Mutating a minibinder against a Vibrio plasmid stabilization protein

The target is a plasmid stabilization system protein from Vibrio, or possibly one domain of it.

Target sequence: MAQKQHVVIQTTESFDKTVDNAIVYLSQWSDEIQVIERIEGVLDRFEQCVTEHPYAYSRCPELVEMGVNTVRNANIHDFRLLYEVEPQGDRIVIHLLLLLRTRQSIEKQLIEFCLYQ

Starting minibinder, 94 residues: MEIEIIPVKKIDTVEDIYKLILEAAENAKDKALIEFKSDGGETLDILIDKKKKEIDIILSMKKNNGDLIDLAYLIQFTMSRLLKDYKVRIEIIQ

Computed backbone of the complex, before any changes:
């Protein structure tokens, strides 16, 4: 059993936009080059893991609760990578869907919306 | 043609937003509008067109708020998986 499967990682428009957003947002407090290097490090770590183990990260629990079972959540440093795995015969395609910061940032926005209902 | 304005009382989790959209899509006669407003003057509008099977997510901001942008994309992506027969669009206005 020499080779198992070839893993290919593909980005999406939404992923690219959330990466750009994260760079813009985090560059408010840190040097932009350092922010880019930090995000590239997260993506390199993700690639290393999913190339060996495409299903290594668990499914996103809040999406599973709603009946979406195909989305996985990789927590790496201060980021969440949302992705899906698509088997294509002798290769596996990893679709990067979103790059998000931690849950706490999203929760803060929900609290702000609740104040004005 | 009728647009139903959906009242929003309390949102504790992002799942509460998904449930509100699903209920509005189920129950609307034609169109429904869900609007969230923040203290900072941001608005997140979700316009549901049941007849055309379209959802428009429109985030309006005066200042760049990356967390809110991330929330809008998460909602757009999730709804496209939950309502596969809908075209779910997103627009960020700054």
């Amino acid at each position: 059993m020499a080779q198992k499967q070839h893993v290919v990682i593909q980005t999406t428009e939404s992923f690219d936009k959330t990466v750009d957003n994260a760079i813009v947002y985090l560059s408010q407090w840190s040097d932009e080059i350092q922010v880019i290097e930090r995000i590239e490090g997260v993506l390199d770590r993700f690639e290393q893991c999913v190339t060996e183990h495409p299903y290594a990260y668990s499914r996103c629990p809040e999406l599973v609760e709603m009946g979406v079972n195909t989305v996985r959540n990789a927590n790496i440093h201060d980021f969440r990578l949302l992705y899906e795995v698509e088997p294509q015969g002798d290769r596996i395609v990893i679709h990067l869907l979103l790059l998000l910061r931690t849950r706490q940032s999203i929760e803060k926005q929900l609290i702000e919306f609740c104040l004005y209902q | 043609m009728e647009i139903e304005i959906i009242p929003v009382k309390k949102i504790d989790t992002v799942e509460d937003i998904y449930k509100l959209i699903l209920e509005a899509a189920e129950n609307a006669k034609d169109k429904a509008l869900i609007e969230f407003k923040s203290d900072g003057g941001e608005t997140l509008d979700i316009l549901i067109d049941k007849k055309k099977k379209e959802i428009d997510i429109i985030l309006s901001m005066k200042k760049n708020n990356g967390d809110l942008i991330d929330l809008a994309y998460l909602i757009q992506f999730t709804m496209s998986r939950l309502l596969k027969d809908y075209k779910v669009r997103i627009e960020i206005i700054q």

The site is mostly helical. It includes the target's stretches from Ser14 to Gln28, Pro61 to Val71 and Arg103 to Gln117, along with Arg101 and the strand residues Leu82, Glu84 and Leu97 to Leu100.

All structures and binding outcomes here are computed, not measured. Each round mutates the current lead, the best binder so far, and is compared with it. Mutations carry forward only when a round produces a new lead.

1. The binder's Leu68, in helix 2, rests against the target's Gln109 and Phe113. How does predicted affinity change with phenylalanine in place of Leu68? Result: Predicted affinity holds steady, and leucine stays. The ring meets the same partners, so its extra bulk seems to add little.

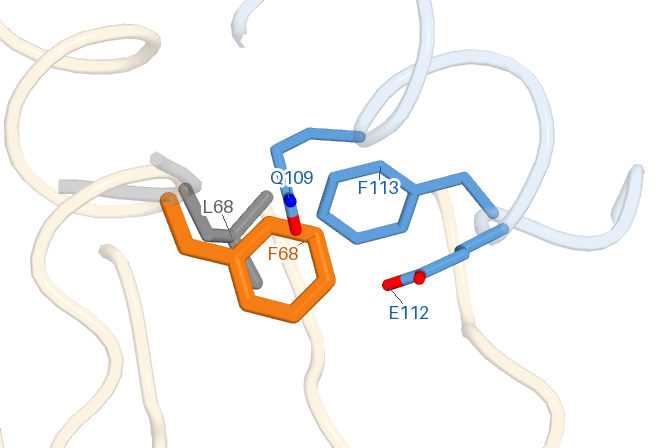
Phenylalanine (orange) in place of Leu68 (gray), with the target's Gln109, Glu112 and Phe113 in blue. These views use one predicted model apiece and draw its polar contacts as dashes; the text follows the consensus of the predictions, so the two can differ.

2. This round puts leucine in place of Lys19, serine in place of Asn65, tryptophan in place of Gly66 and tyrosine in place of Asp70. Lys19 (helix 1) grazes the target's Met66, and Asn65 (a loop) hydrogen-bonds to its Gln109. In helix 2, Asp70 and the Gly66 backbone hydrogen-bond to the target's Asn21; Asp70 also touches its Leu100 and pairs with its Arg101. Would these be a gain or a loss for binding? Result: A predicted loss. Trp66 and Tyr70 find broad nonpolar contact, but the original hydrogen bonds and salt bridge disappear. That trade may be the cost, though no mutation is isolated.

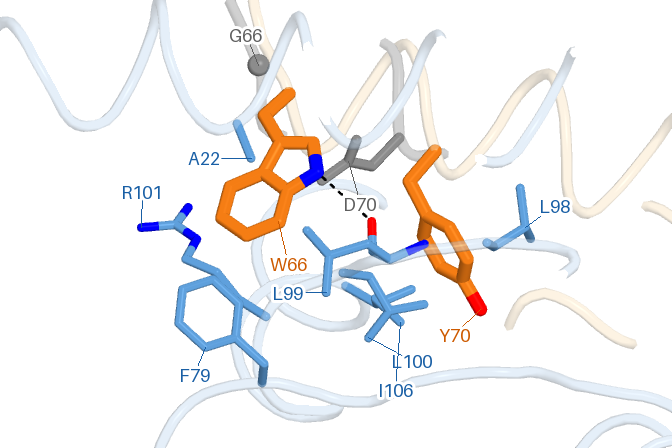
Tryptophan in place of Gly66 and tyrosine in place of Asp70, with target residues including Ala22, Leu99, Leu100 and Arg101.

3. The binder's loop residue Asp12 has no lasting contact, and Thr13 brushes the target's Leu110. Glu15 (helix 1) sits near the target's like-charged Glu62 and Glu65, and Phe36 (strand 2) meets its Phe113. What is the expected outcome of tryptophan in place of Asp12, phenylalanine in place of Thr13, arginine in place of Glu15 and tryptophan in place of Phe36? Result: Probably diminished binding. Trp12 reaches the target's Ile111 and Leu115, Arg15 pairs with its Glu65, and Trp36 adds its Gln117. These contacts do not explain the decline.

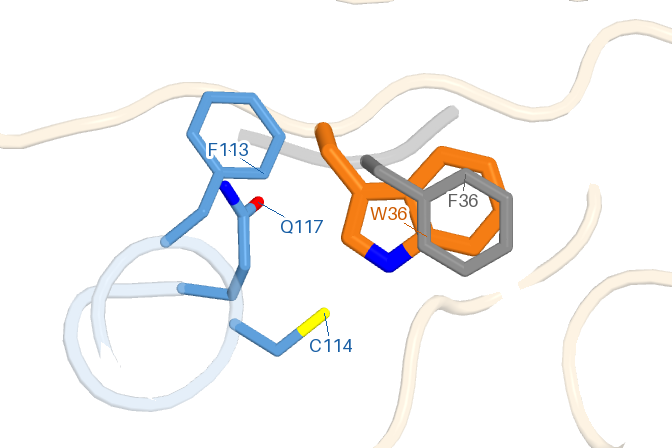
Tryptophan in place of Phe36, with the target's Phe113, Cys114 and Gln117.

4. The binder's Leu22 (helix 1) skims the target's Met66, and Lys37 (strand 2) skims its C-terminal end. Leu44 (strand 3) contacts the target's Phe113, and Tyr73 (helix 2) its Lys17 and Thr18. Is it deleterious to put tryptophan in place of both Leu22 and Tyr73, leucine in place of Lys37 and phenylalanine in place of Leu44? Result: Yes, deleterious as modelled. Trp73 adds the target's Ser14, but Phe44 hardly reaches its Phe113 and Trp22 has no stable partner. The larger rings may fit poorly, but none can be singled out.

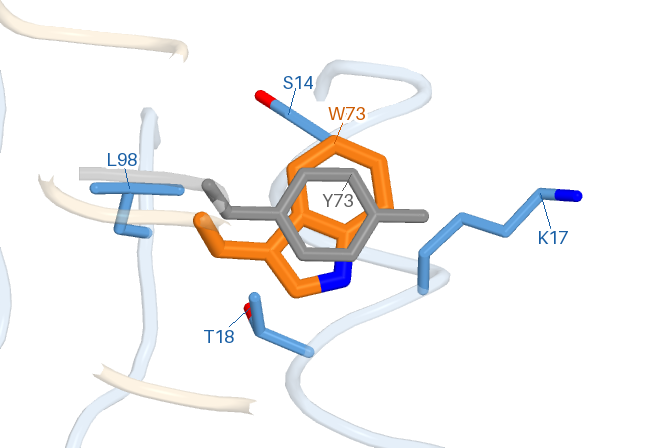
Tryptophan in place of Tyr73, with the target's Ser14, Lys17, Thr18 and Leu98.

5. The binder's Phe36 lies against the target's Phe113. Is the variant with leucine in place of Phe36 a poorer binder than the current lead? Result: No, it is predicted to be equivalent, and the lead stands. Leucine keeps that contact, although the binder's Leu44 loses it. An aromatic ring appears unnecessary here.

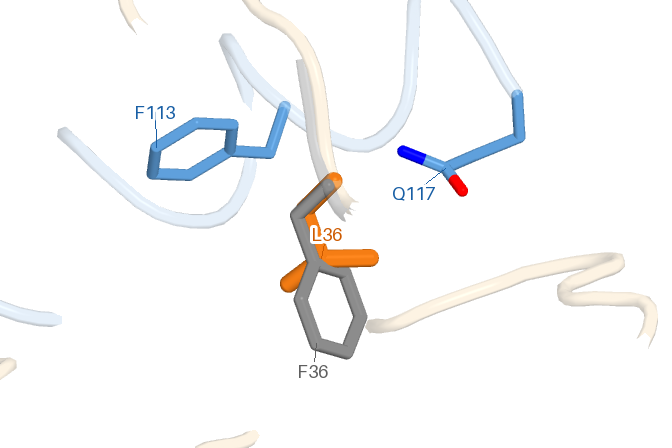
Leucine in place of Phe36, with the target's Phe113 and Gln117.

6. The binder's Ser38, in strand 2, also touches the target's Phe113. What happens to predicted affinity with glycine in place of Ser38? Result: It holds steady. Glycine only grazes the target's Phe113 and Tyr116, suggesting that the serine side chain contributes little.

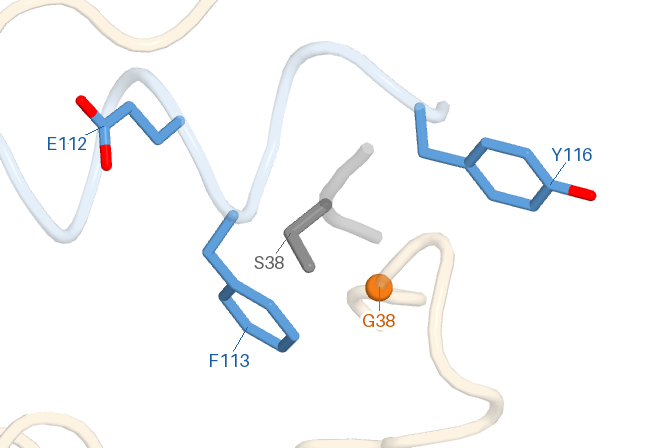
Glycine in place of Ser38, with the target's Glu112, Phe113 and Tyr116.

7. The binder's loop residue Val8 meets the target's Gln117. Would leucine in place of Val8 be a gain or a loss? Result: Neither one, by prediction. The longer side chain meets the same terminal residue and apparently finds nothing more to bury.

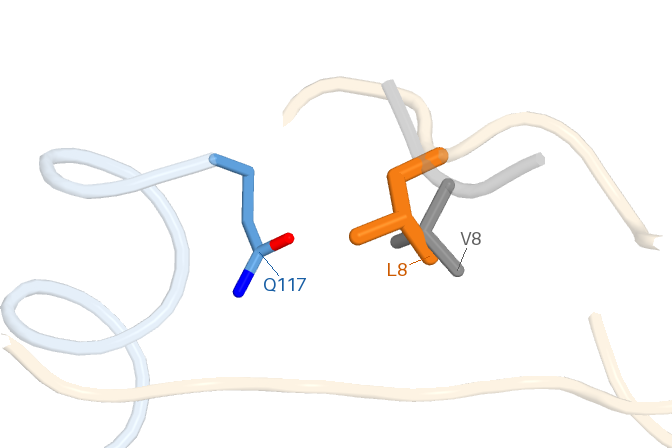
Leucine in place of Val8, with the target's Gln117.

8. The binder's Ile69, in helix 2, leans on the target's Asn21. What is the expected outcome of tryptophan in place of Ile69? Result: Probably unchanged binding. Tryptophan keeps the same partner, while hydrogen bonds from the binder's Gly66 and Asp70 shift from the target's Asn21 to its Arg101, perhaps an even exchange.

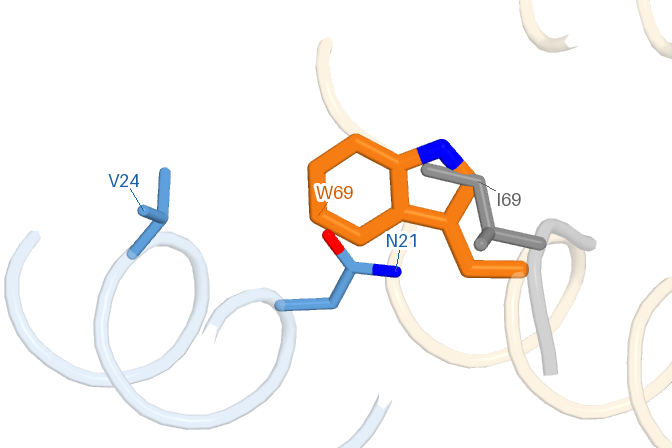
Tryptophan in place of Ile69, with the target's Asn21 and Val24.

9. The binder's Arg81, in helix 2, touches the target's Val68 and forms a salt bridge with its Glu84. Is lysine in place of Arg81 deleterious? Result: No; it is predicted to be highly advantageous, and this variant becomes the current lead. Lysine keeps both contacts. The binder's Asp70 gains a hydrogen bond to the target's Arg101 backbone, but that also happens in rounds 3 and 8 without benefit. The smaller charged group may fit better, though the contacts do not explain so large a gain.

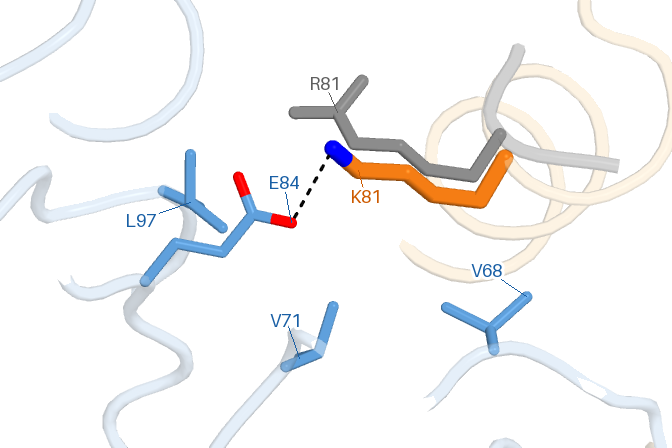
Lysine in place of Arg81, with the target's Val68, Val71, Glu84 and Leu97.

10. In the current lead, Phe36 contacts the target's Phe113 and Cys114. Does methionine in place of Phe36 make a poorer binder? Result: No, an equivalent one as modelled, so phenylalanine stays. Methionine retains only the target's Phe113, again suggesting that a moderately sized nonpolar side chain suffices.

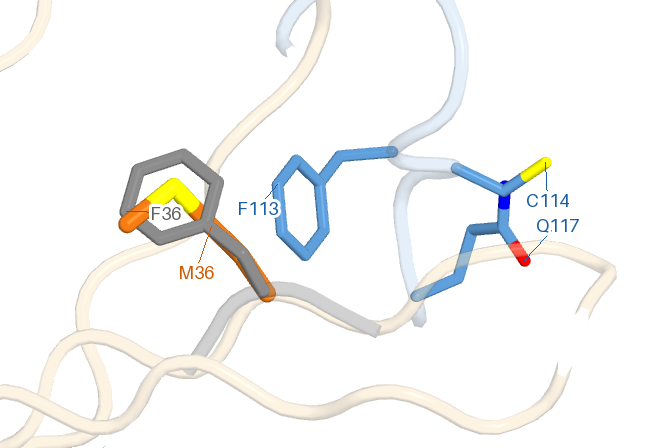
Methionine in place of Phe36, with the target's Phe113, Cys114 and Gln117.

11. The binder's Glu15 now forms a salt bridge with the target's Arg103, while lying near its Glu62 and Glu107. How does predicted affinity respond to lysine in place of Glu15? Result: Predicted affinity falls. Lysine pairs with the target's Glu65 instead, and the binder's Asp70 loses its hold on the target's Arg101 backbone and Ile106. As round 3 also hints, acidic neighbours may not be reason enough to put a positive charge here.

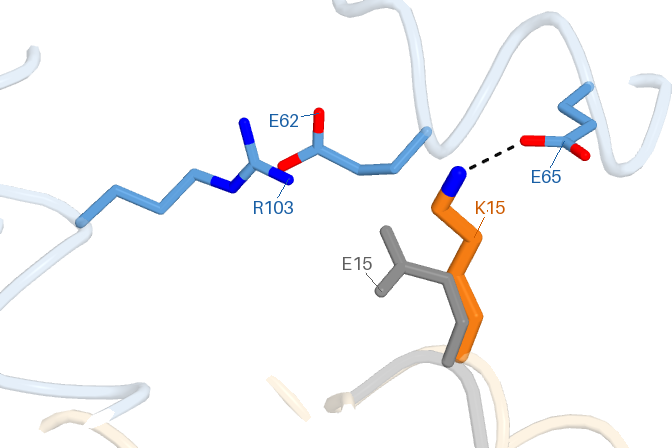
Lysine in place of Glu15, with the target's Glu62, Glu65 and Arg103.

12. The binder's Leu74, midway along helix 2, sits against the target's Leu100. Would glutamine in place of Leu74 be a gain or a loss? Result: A predicted loss. The contact persists, but a polar amide is probably costly to bury beside the target's leucines without a hydrogen-bond partner.

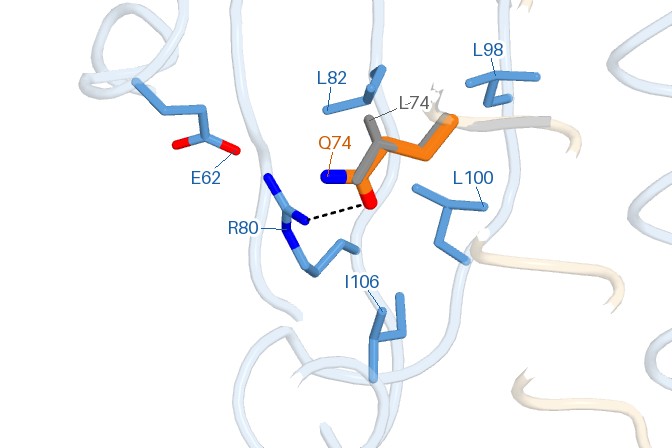
Glutamine in place of Leu74, with target residues including Glu62, Leu82, Leu98 and Leu100.

13. This round puts glycine in place of Asp12, tryptophan in place of Phe36, aspartate in place of Glu42 and tyrosine in place of Phe77. Asp12 has no regular partner, Phe36 meets the target's Phe113 and Cys114, and Glu42 (strand 3) meets its Phe113. Phe77 (helix 2) nestles among the target's Val71, Leu82, Leu97 and Leu98. What outcome is expected? Result: Probably greatly diminished binding. Tyr77 hydrogen-bonds to the target's Glu84 but loses its Leu82, and strand 3 loosens from the target's Phe113. A hydroxyl may suit the nonpolar pocket poorly, though the other mutations could share the blame.

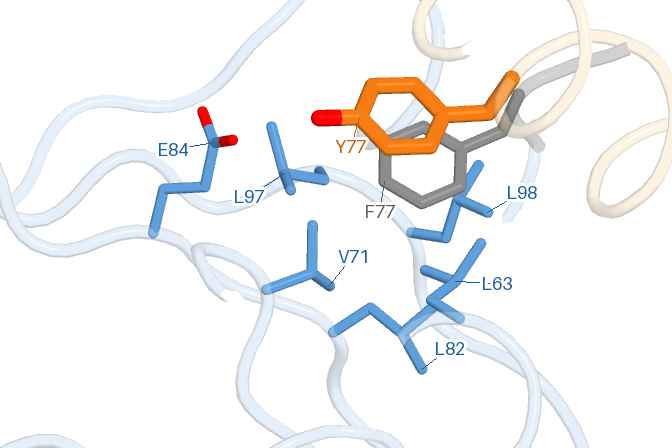
Tyrosine in place of Phe77, with target residues including Val71, Leu82, Glu84 and Leu97.

14. The binder's Leu74 still touches the target's Leu100. Is phenylalanine in place of Leu74 deleterious? Result: Yes, it is predicted to be. The ring adds the target's Cys60, Glu62 and Leu82, but the binder's Asn65 loses its hydrogen bond to the target's Gln109. The extra bulk may push the helix out of position.

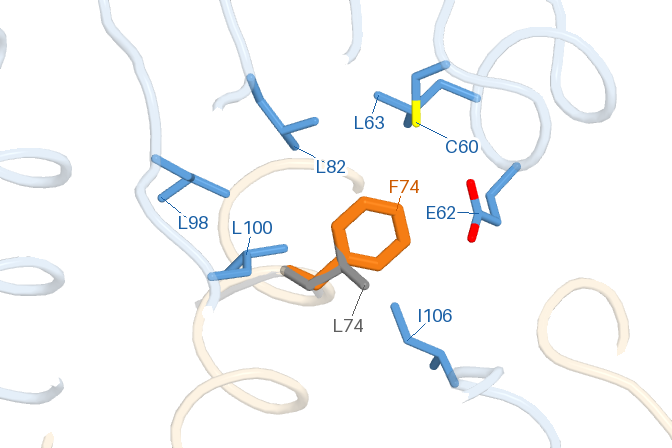
Phenylalanine in place of Leu74, with target residues including Cys60, Glu62, Leu82 and Leu100.

15. The binder's Tyr18, in helix 1, rests on the target's Met66. Does leucine in place of Tyr18 make a poorer binder than the current lead? Result: No, a better one by prediction, and Leu18 joins Lys81 in the lead. Leucine keeps that contact, while the binder's Val14 gains contact with the target's Glu62 and a backbone hydrogen bond to its Glu107. The smaller side chain may let helix 1 settle closer.

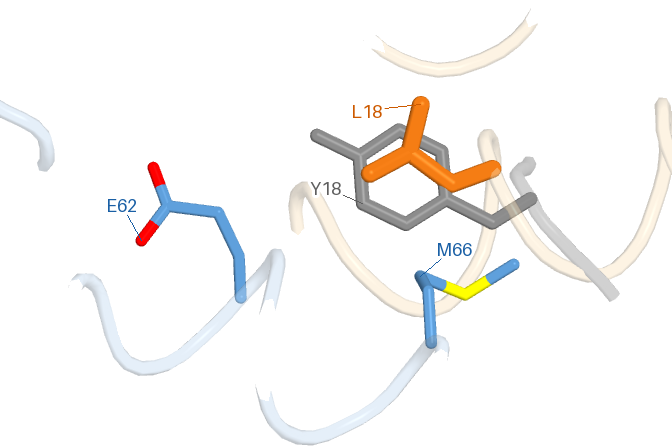
Leucine in place of Tyr18, with the target's Glu62 and Met66.

16. The binder's loop residues Val8 and Asp39 touch the target's Gln117 and Tyr116, respectively, and Lys37 brushes the same region. Leu74 now lightly contacts the target's Glu62, Leu82, Leu98 and Leu100. How does predicted affinity change with leucine in place of Val8, phenylalanine in place of Lys37, methionine in place of Asp39 and serine in place of Leu74? Result: Predicted affinity falls sharply. The complex cannot be modelled reliably, so the new contacts are unknown. Round 12 makes polar Ser74 a plausible but unproven cause.

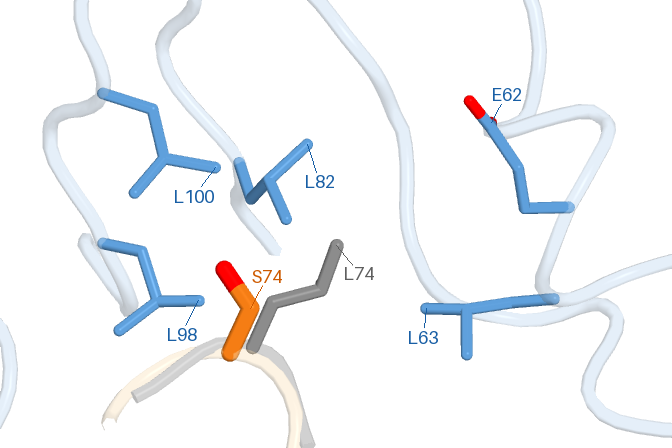
Serine in place of Leu74, with target residues including Glu62, Leu82, Leu98 and Leu100.

17. This round puts tryptophan in place of both Lys19 and Tyr86, methionine in place of Phe36 and leucine in place of Gly66. Lys19 now pairs with the target's Glu65 and touches its Met66, while Tyr86, in a loop, has no lasting contact. Phe36 meets the target's Phe113, and Gly66 grazes its Asn21 and Tyr25. Would these be a gain or a loss? Result: A predicted gain, and all four carry forward. Leu66 lies against the target's Asn21, Ala22, Tyr25 and Arg101, and neighbouring Asp67 gains a hydrogen bond to the target's Ser105. Trp19 covers the target's Met66 and hydrogen-bonds to its Glu65. Contacts at binder positions 36 and 86 are unchanged, so Leu66 and Trp19 are the likelier contributors, though neither is tried alone.

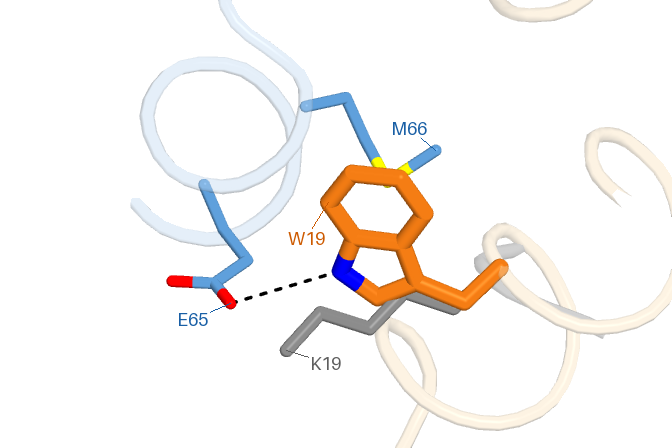
Tryptophan in place of Lys19, with the target's Glu65 and Met66.

18. The binder's Ile69 still leans on the target's Asn21. What is the expected outcome of valine in place of Ile69? Result: Probably unchanged binding, so isoleucine stays. Valine keeps the contact, as tryptophan does in round 8, suggesting that size matters little here.

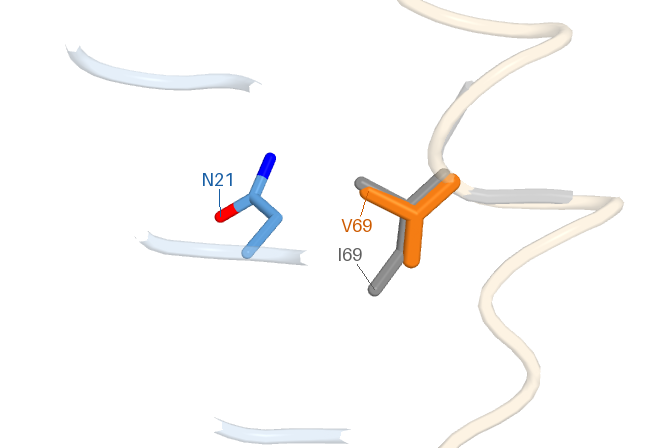
Valine in place of Ile69, with the target's Asn21.

The best design is the lead from round 17, with a confidently modelled interface and far better predicted binding than the start. It carries Leu18, Trp19, Met36, Leu66, Lys81 and Trp86.

Final sequence: MEIEIIPVKKIDTVEDILWLILEAAENAKDKALIEMKSDGGETLDILIDKKKKEIDIILSMKKNNLDLIDLAYLIQFTMSKLLKDWKVRIEIIQ

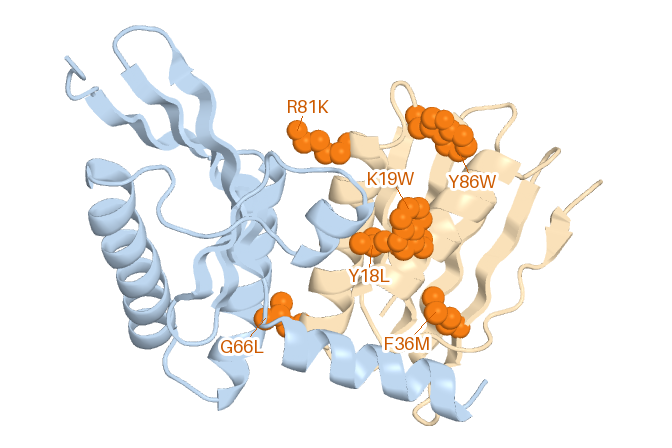
The whole final complex, with the target pale blue, the binder pale orange and the side chains that differ from the start as orange spheres.

What does this target want from a binder? The predictions favor a helix 2 that presents nonpolar Leu74 and Phe77 to the target's leucine-rich strands, with polar anchors on either side. At one end, lysine is strongly preferred to arginine at binder position 81, opposite the target's Glu84. At the other, the binder's Asn65, Asp67 and Asp70 bond with the target's Gln109, Ser105 and Arg101. On helix 1, leucine is favored over tyrosine at position 18, against the target's Met66. The binder's Leu66 and Trp19 are supported only as part of a group.

Binder position 36 accepts phenylalanine, leucine or methionine against the target's Phe113, and the single mutations at positions 8, 38, 68 and 69 make little predicted difference. The predictions disfavor a polar or bulkier residue at position 74 and a positive charge at position 15. Tyrosine at 70 or 77 and tryptophan at 36 are also suspect, though tried only in combinations. Extra contacts alone are a poor guide, since several bulkier variants touch more of the target yet are predicted to bind less well.